Substitutions in a minibinder against a hemagglutinin/amebocyte aggregation factor-like protein

The target is a hemagglutinin/amebocyte aggregation factor-like protein from Engraulis encrasicolus, or possibly one domain of it.

Target sequence: MPRPSDTDGSSAKRTKRHVNSFNGYFYAVCPSGQTISRISSYHSNAYEDRRFSFSCKSTFSSTPTCTGSGYVNSFNGVLSYTCPSNYVMSGVASYHNNYYQDRRFYIRCCRAPGHYHHSCRWTPWVNYYEEYFNWYVPNYNYLAGVYSIHHNSPQDRRFRFLYCAKY

Starting binder: LQKQIEKVVEKFKNSPKKKSVFPLKDKKGISYFFIEKSDNPEEGYVAVQRVSKEEYLKLKEELK

Every structure and verdict here comes from computational prediction, not from binding measurements.

Round 1 alters the binder by V48I. Val48, in its third strand, hydrogen-bonds backbone to backbone with target Tyr27. The predicted grip loosens sharply. Ile48 keeps that bond and adds packing on Tyr27, so the contacts don't explain the drop. Extra bulk may fit poorly here.

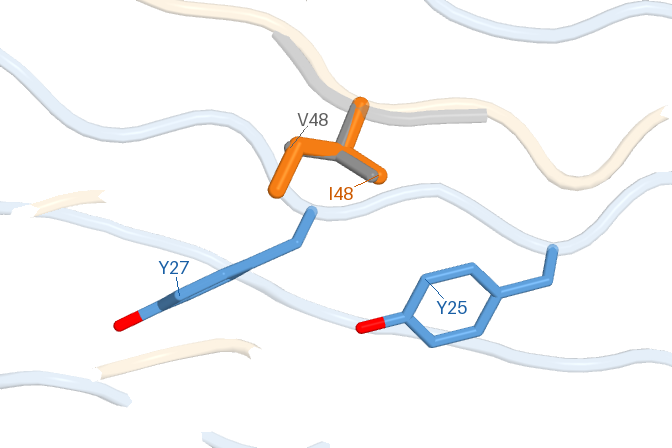
V48I beside target Tyr25 and Tyr27, with the old side chain gray, the new one orange and target residues blue. In every panel, a dashed line is a polar contact in that particular model; the text follows the consensus of the predictions, so the two can differ.

Round 2 tries F33L in the binder's second strand, where Phe33 rests against target Tyr25. The verdict is a probable impairment. Leu33 makes no lasting target contact, which suggests that reaching Tyr25 takes the longer aromatic side chain.

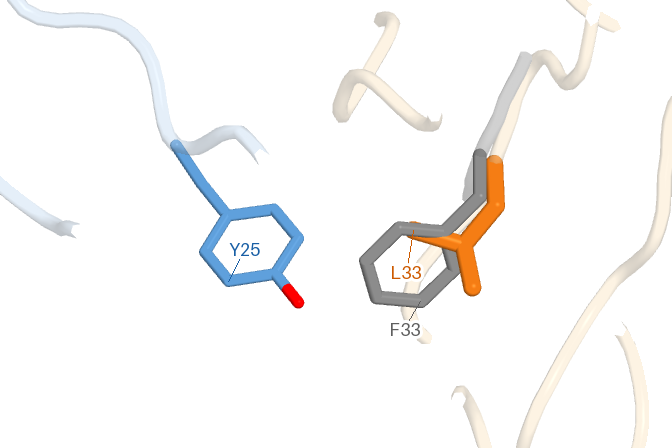
F33L with target Tyr25.

Round 3 is V48Y+Q49Y. Next to the strand-pairing Val48, binder Gln49 touches target Val19 and Asn20 and hydrogen-bonds to the Ser21 backbone. Honestly, the mutant looks like a big step backward in the model. No reliable bound arrangement emerges. Two large rings may crowd the paired strands, though neither can be blamed alone.

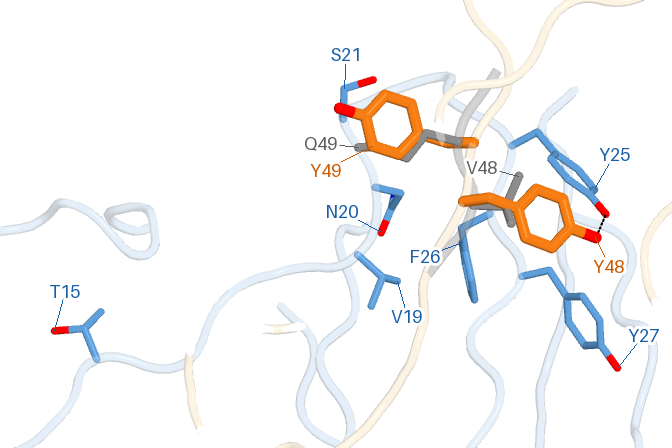
V48Y+Q49Y near target Val19, Asn20, Ser21, Tyr25 and Tyr27.

Round 4 makes E43R. Glu43, in a binder loop, has a salt bridge to target Arg38 and a backbone bond to Cys56. Checked in silico, it looks like a downgrade. Arg43 loses both and lies against target Arg17, close to Arg38. Charge repulsion is a likely contributor.

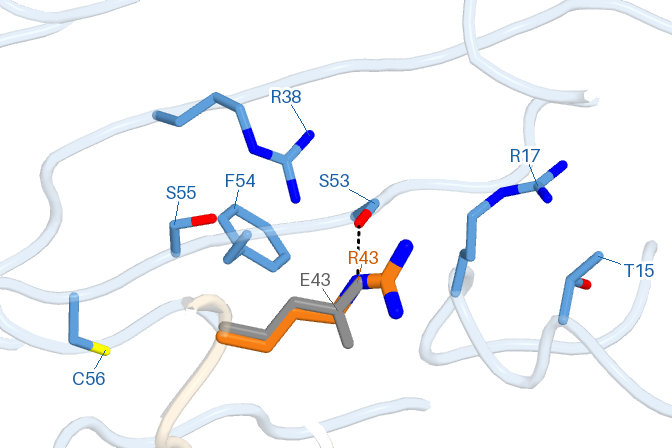
E43R near target Arg17, Arg38 and Cys56.

Round 5 introduces K19E+E36T in the binder's first and second strands, where neither original residue touches the target consistently. Predicted binding weakens. The replacements make no lasting contacts either, but binder Glu43 and Gln49 lose their bonds to the backbone of target Cys56 and Ser21, respectively. The effect may be indirect.

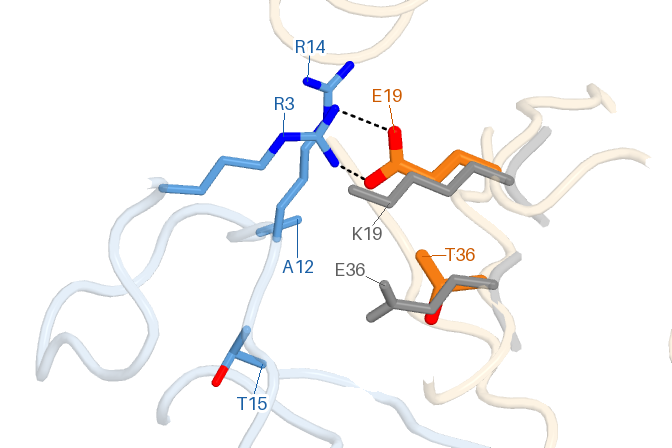
K19E+E36T with target Arg3, Ala12, Arg14 and Thr15.

Round 6 combines I5M+E43F. Ile5, in the binder's first helix, leans on target Tyr25, while Glu43 pairs with Arg38. The model points to an impairment. Met5 reaches both Tyr25 and Tyr27, and Phe43 lies against target Arg17 and Arg38. The added packing may not repay the lost salt bridge and Cys56 backbone bond.

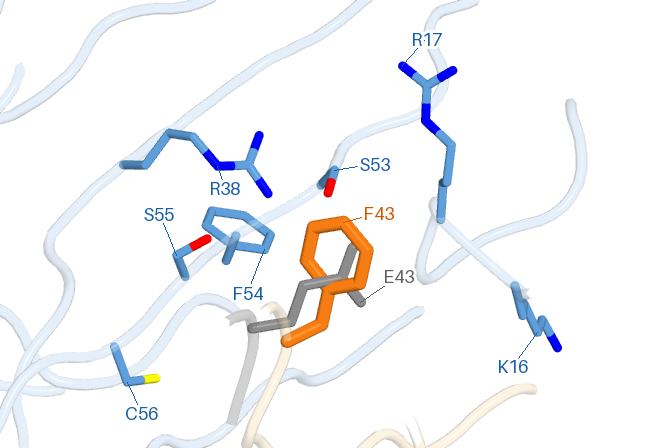
E43F near target Lys16, Arg17, Arg38 and Cys56.

Round 7 is F33W+E42A. Binder Phe33 sits on target Tyr25, and loop residue Glu42 only grazes Ser55 and Cys56. This one is predicted to be a major step backward. The model cannot place the binder convincingly. Tryptophan may be too large, but the pairing leaves that unproven.

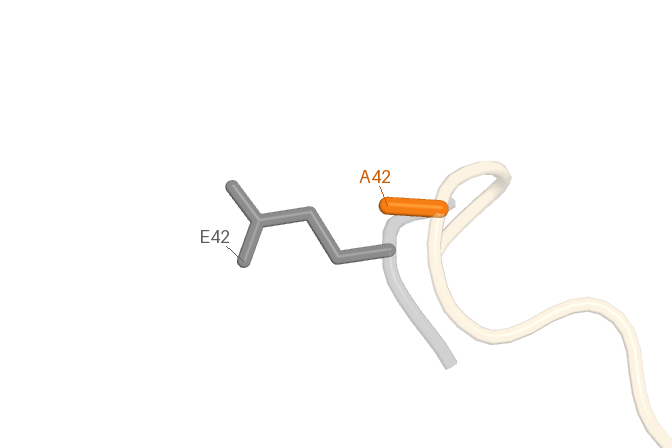
E42A, with no target residue close enough to draw.

Round 8 tries Q2A+E43R. Gln2, in the first helix, hydrogen-bonds to target Tyr25 and Tyr71 and contacts Tyr106, while Glu43 bridges to Arg38. Computationally, this is a severe downgrade, with no dependable docking. E43R alone cost less, so stripping back Gln2 probably adds damage.

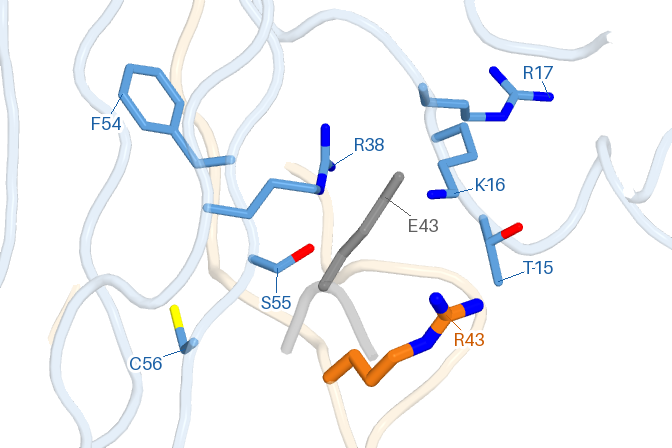
E43R among target Lys16, Arg17, Arg38 and Cys56.

Round 9 alters the binder by K19E alone, replacing a lysine with no regular target partner. The predicted grip stays about as it was. Glu19 gains a salt bridge to target Arg3, perhaps too exposed to matter. That points toward E36T, or the combination, as the trouble in round 5. The starting design remains the current lead.

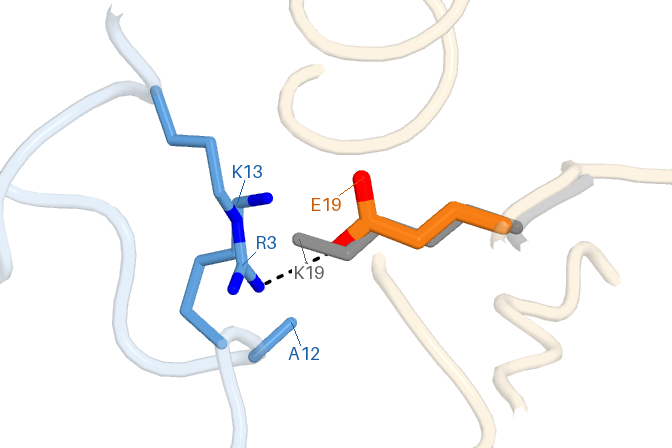
K19E with target Arg3, Ala12 and Lys13.

Round 10 makes A47F+Q49D in the third strand. Both original residues touch target Val19, and Gln49 also reaches Asn20 and Ser21. A large impairment is predicted. With no trustworthy complex to inspect, crowding by the ring and a poorly placed charge are both only guesses.

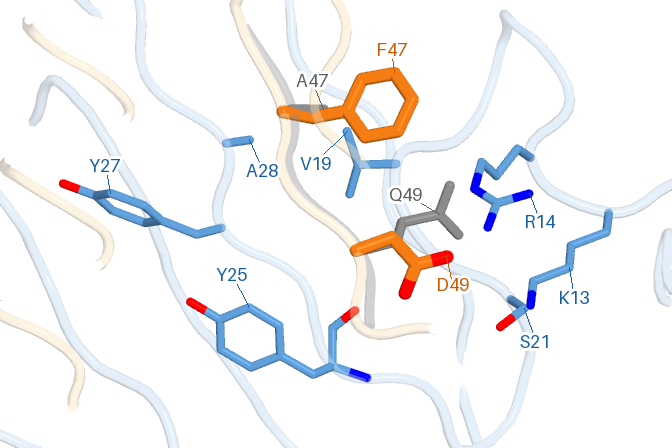
A47F+Q49D near target Val19, Ser21, Tyr27 and Ala28.

Round 11 is Y45F+V46I. Binder loop residue Tyr45 packs against target Val19 and Phe54, and Val46 pairs its backbone with Val29. Honestly, the modelled mutant looks like an improvement. Phe45 stays on Phe54, while Ile46 keeps the backbone bond and adds side-chain contact with Val29. More hydrophobic side chains plausibly suit this nonpolar patch, though the credit can't be divided. Both carry forward in the current lead.

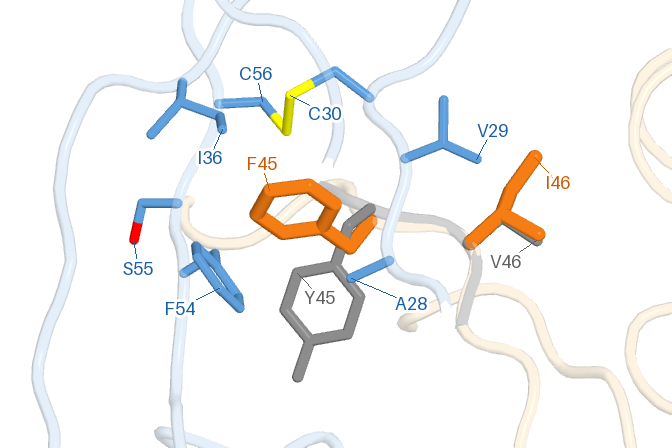
Y45F+V46I near target Ala28, Val29 and Phe54.

Round 12 tries G44N in the same loop, where glycine only brushes target Pro31 and Cys56. In silico, it looks like an upgrade. Asn44 hydrogen-bonds to target Gln34 and the Cys56 backbone. Binder Glu43 gives up its own Cys56 bond, but its backbone and that of Phe45 now bond to target Arg17. The new amide probably helps anchor the loop, and G44N joins the current lead.

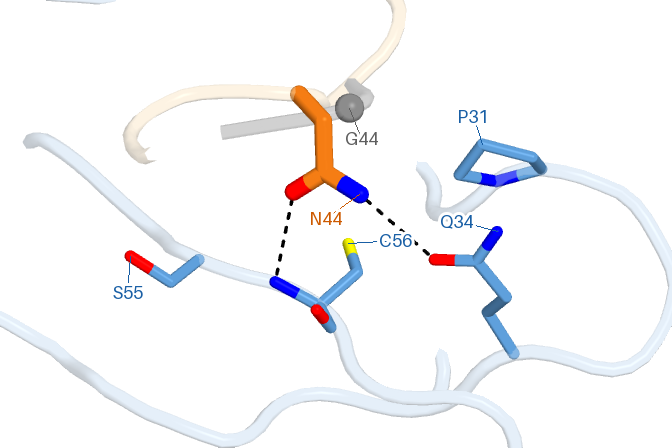
G44N with target Pro31, Gln34, Ser55 and Cys56.

Round 13 changes the first helix by Q2E+K13E. Gln2 now contacts target Tyr25 and Tyr106. Binder Lys13 touches Val29 and bonds to the Cys30 backbone, close to positively charged Arg108. The predicted grip tightens. Glu2 hydrogen-bonds to Tyr25 and Tyr71 and packs against Tyr27, Tyr71 and Tyr106. Glu13 settles against Pro31 and Ser32, bonding to the latter's backbone. Better hydrogen bonding and relief of repulsion could each contribute. Both enter the current lead.

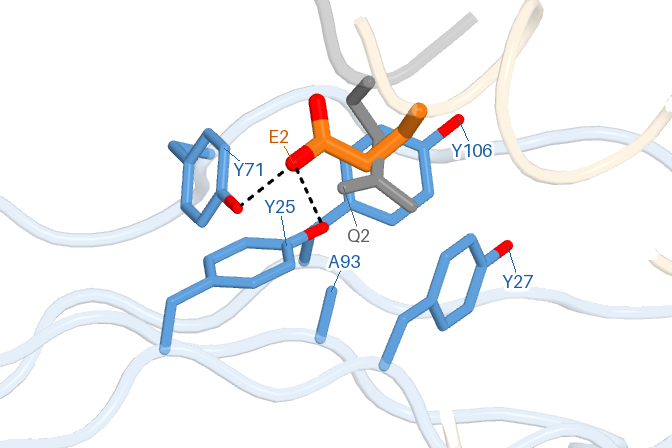
Q2E among target Tyr25, Tyr27, Tyr71 and Tyr106.

Round 14 is F45Q+Q49Y. Binder Phe45 now lies against target Arg17, Val19 and Phe54, and Gln49 touches Val19 and bonds to its backbone. The likely result is a heavy impairment. Gln45 only skims the target, Tyr49 turns to target Pro4 and Phe26, and several binder contacts with Arg17 vanish. Losing the hydrophobic anchor could unseat the loop, but Tyr49 may share the blame.

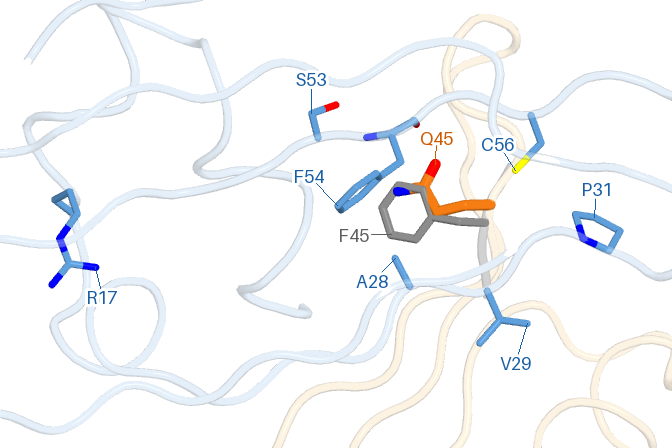
F45Q near target Arg17, Val29, Phe54 and Cys56.

Round 15 tries E2Y, replacing the glutamate nestled among target Tyr25, Tyr27, Tyr71 and Tyr106. Frankly, the prediction is a step backward. Tyr2 keeps the hydrogen bonds and reaches target Ala93, but binder Ile5 loses its packing on Tyr25, and Arg50 its backbone bond there. The ring may disturb how its neighbors sit.

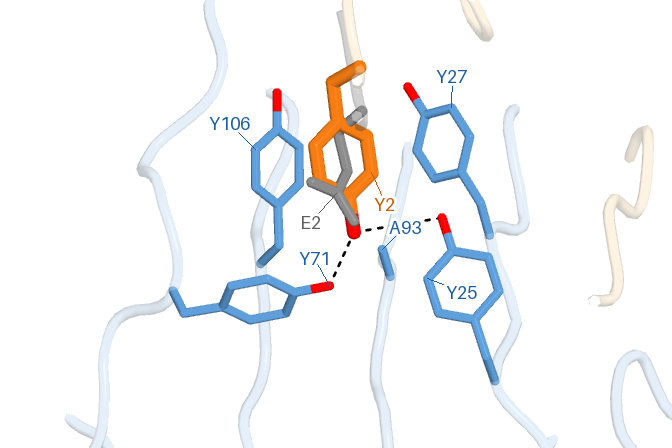
E2Y among target Tyr25, Tyr27, Tyr71, Ala93 and Tyr106.

Round 16 makes E36I+E43D. Binder Glu36 and Glu43 both hydrogen-bond to target Arg17, and Glu43 also touches Lys16. The calculation suggests a downgrade. Ile36 has no persistent contact, and Asp43 merely rests against Arg17. Negative charge at position 43 may not suffice without glutamate's reach, although E36I confounds that reading.

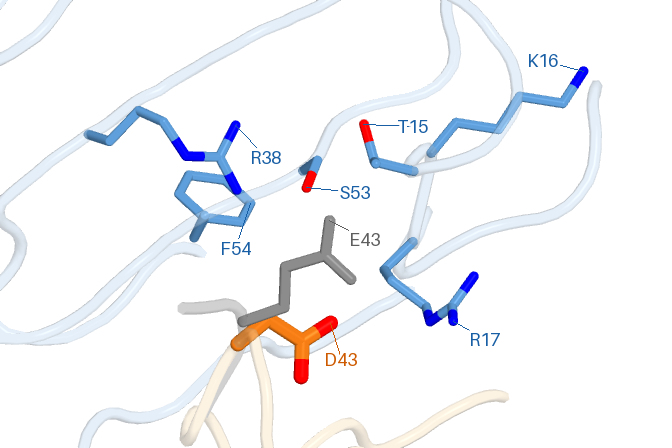
E43D near target Lys16, Arg17 and Arg38.

Round 17 alters the binder by E13K+E43F. Glu13 sits on target Pro31 and Ser32, and Glu43 on Lys16 and Arg17. The modelled grip loosens. Binder Lys13 retains only Pro31. Phe43 packs against Lys16, Arg17 and Arg38, but loses the bond to the Arg17 backbone. Removing two acids likely suits this basic surface poorly.

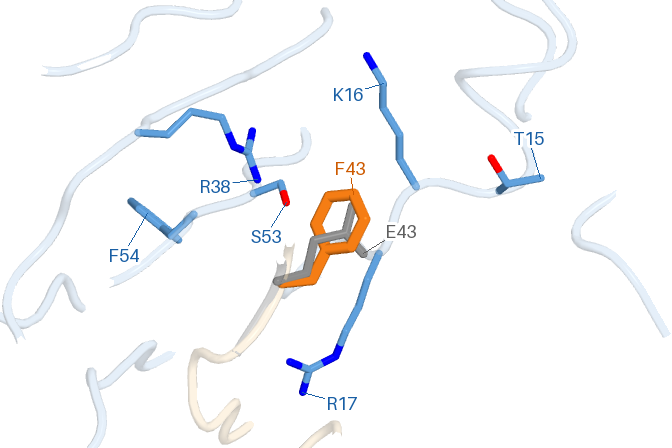
E43F beside target Lys16, Arg17 and Arg38.

Round 18 is V48F+R50Q. Binder Val48 and Arg50 pair their backbones with target Tyr27 and Tyr25, respectively, and Arg50 also packs on Tyr25. The prediction is a steep impairment. Phe48 keeps its bond and adds packing on Tyr27, while Gln50 still touches Tyr25 but loses the backbone bond. As in round 1, bulk at position 48 may strain the pairing, though R50Q could also contribute.

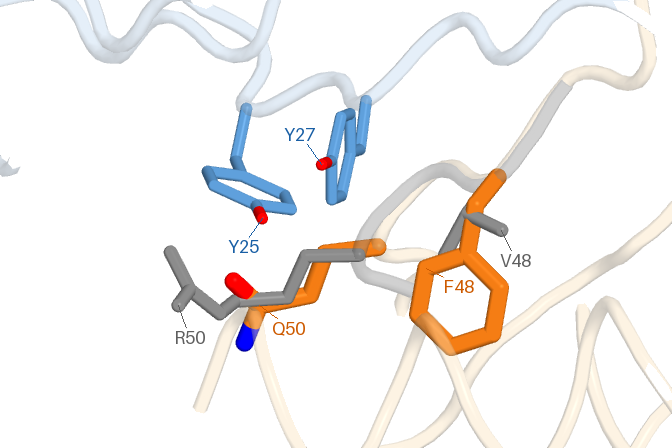
V48F+R50Q with target Tyr25 and Tyr27.

The best design overall is the round 13 lead, carrying Q2E+K13E+G44N+Y45F+V46I. It is predicted to bind far better than the start, with a confidently modelled interface.

Final binder: LEKQIEKVVEKFENSPKKKSVFPLKDKKGISYFFIEKSDNPEENFIAVQRVSKEEYLKLKEELK

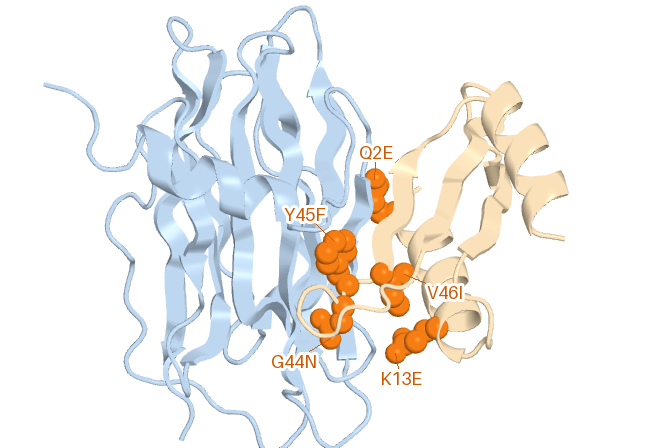
The final complex, with the target pale blue, the binder pale orange and side chains that differ from the start as orange spheres.

For this target, the predictions favor a binder strand whose positions 46, 48 and 50 pair backbone to backbone with target Val29, Tyr27 and Tyr25. Keep valine at 48, since every variant with something larger fared far worse. Isoleucine is accommodated at 46, and Ala47 and Gln49 are best left against target Val19.

In the binder loop, the predictions favor glutamate at 43 beside target Lys16 and Arg17, asparagine at 44 for Gln34 and Cys56, and phenylalanine at 45 against Val19 and Phe54. In the second strand, keep Phe33 on target Tyr25 and Glu36 by Arg17. Along the helix, they favor glutamate at 2 among the target's tyrosines, hydrophobic Ile5 and Val9 on Tyr25, Tyr27 and Val29, Glu6 paired with Arg108, and glutamate at 13 by Pro31 and Ser32. Several of these preferences rest on paired substitutions.

The models argue against new aromatic rings at binder positions 2 and 47 to 49, positive charge near the target's arginines, and trading hydrogen bonds for extra packing.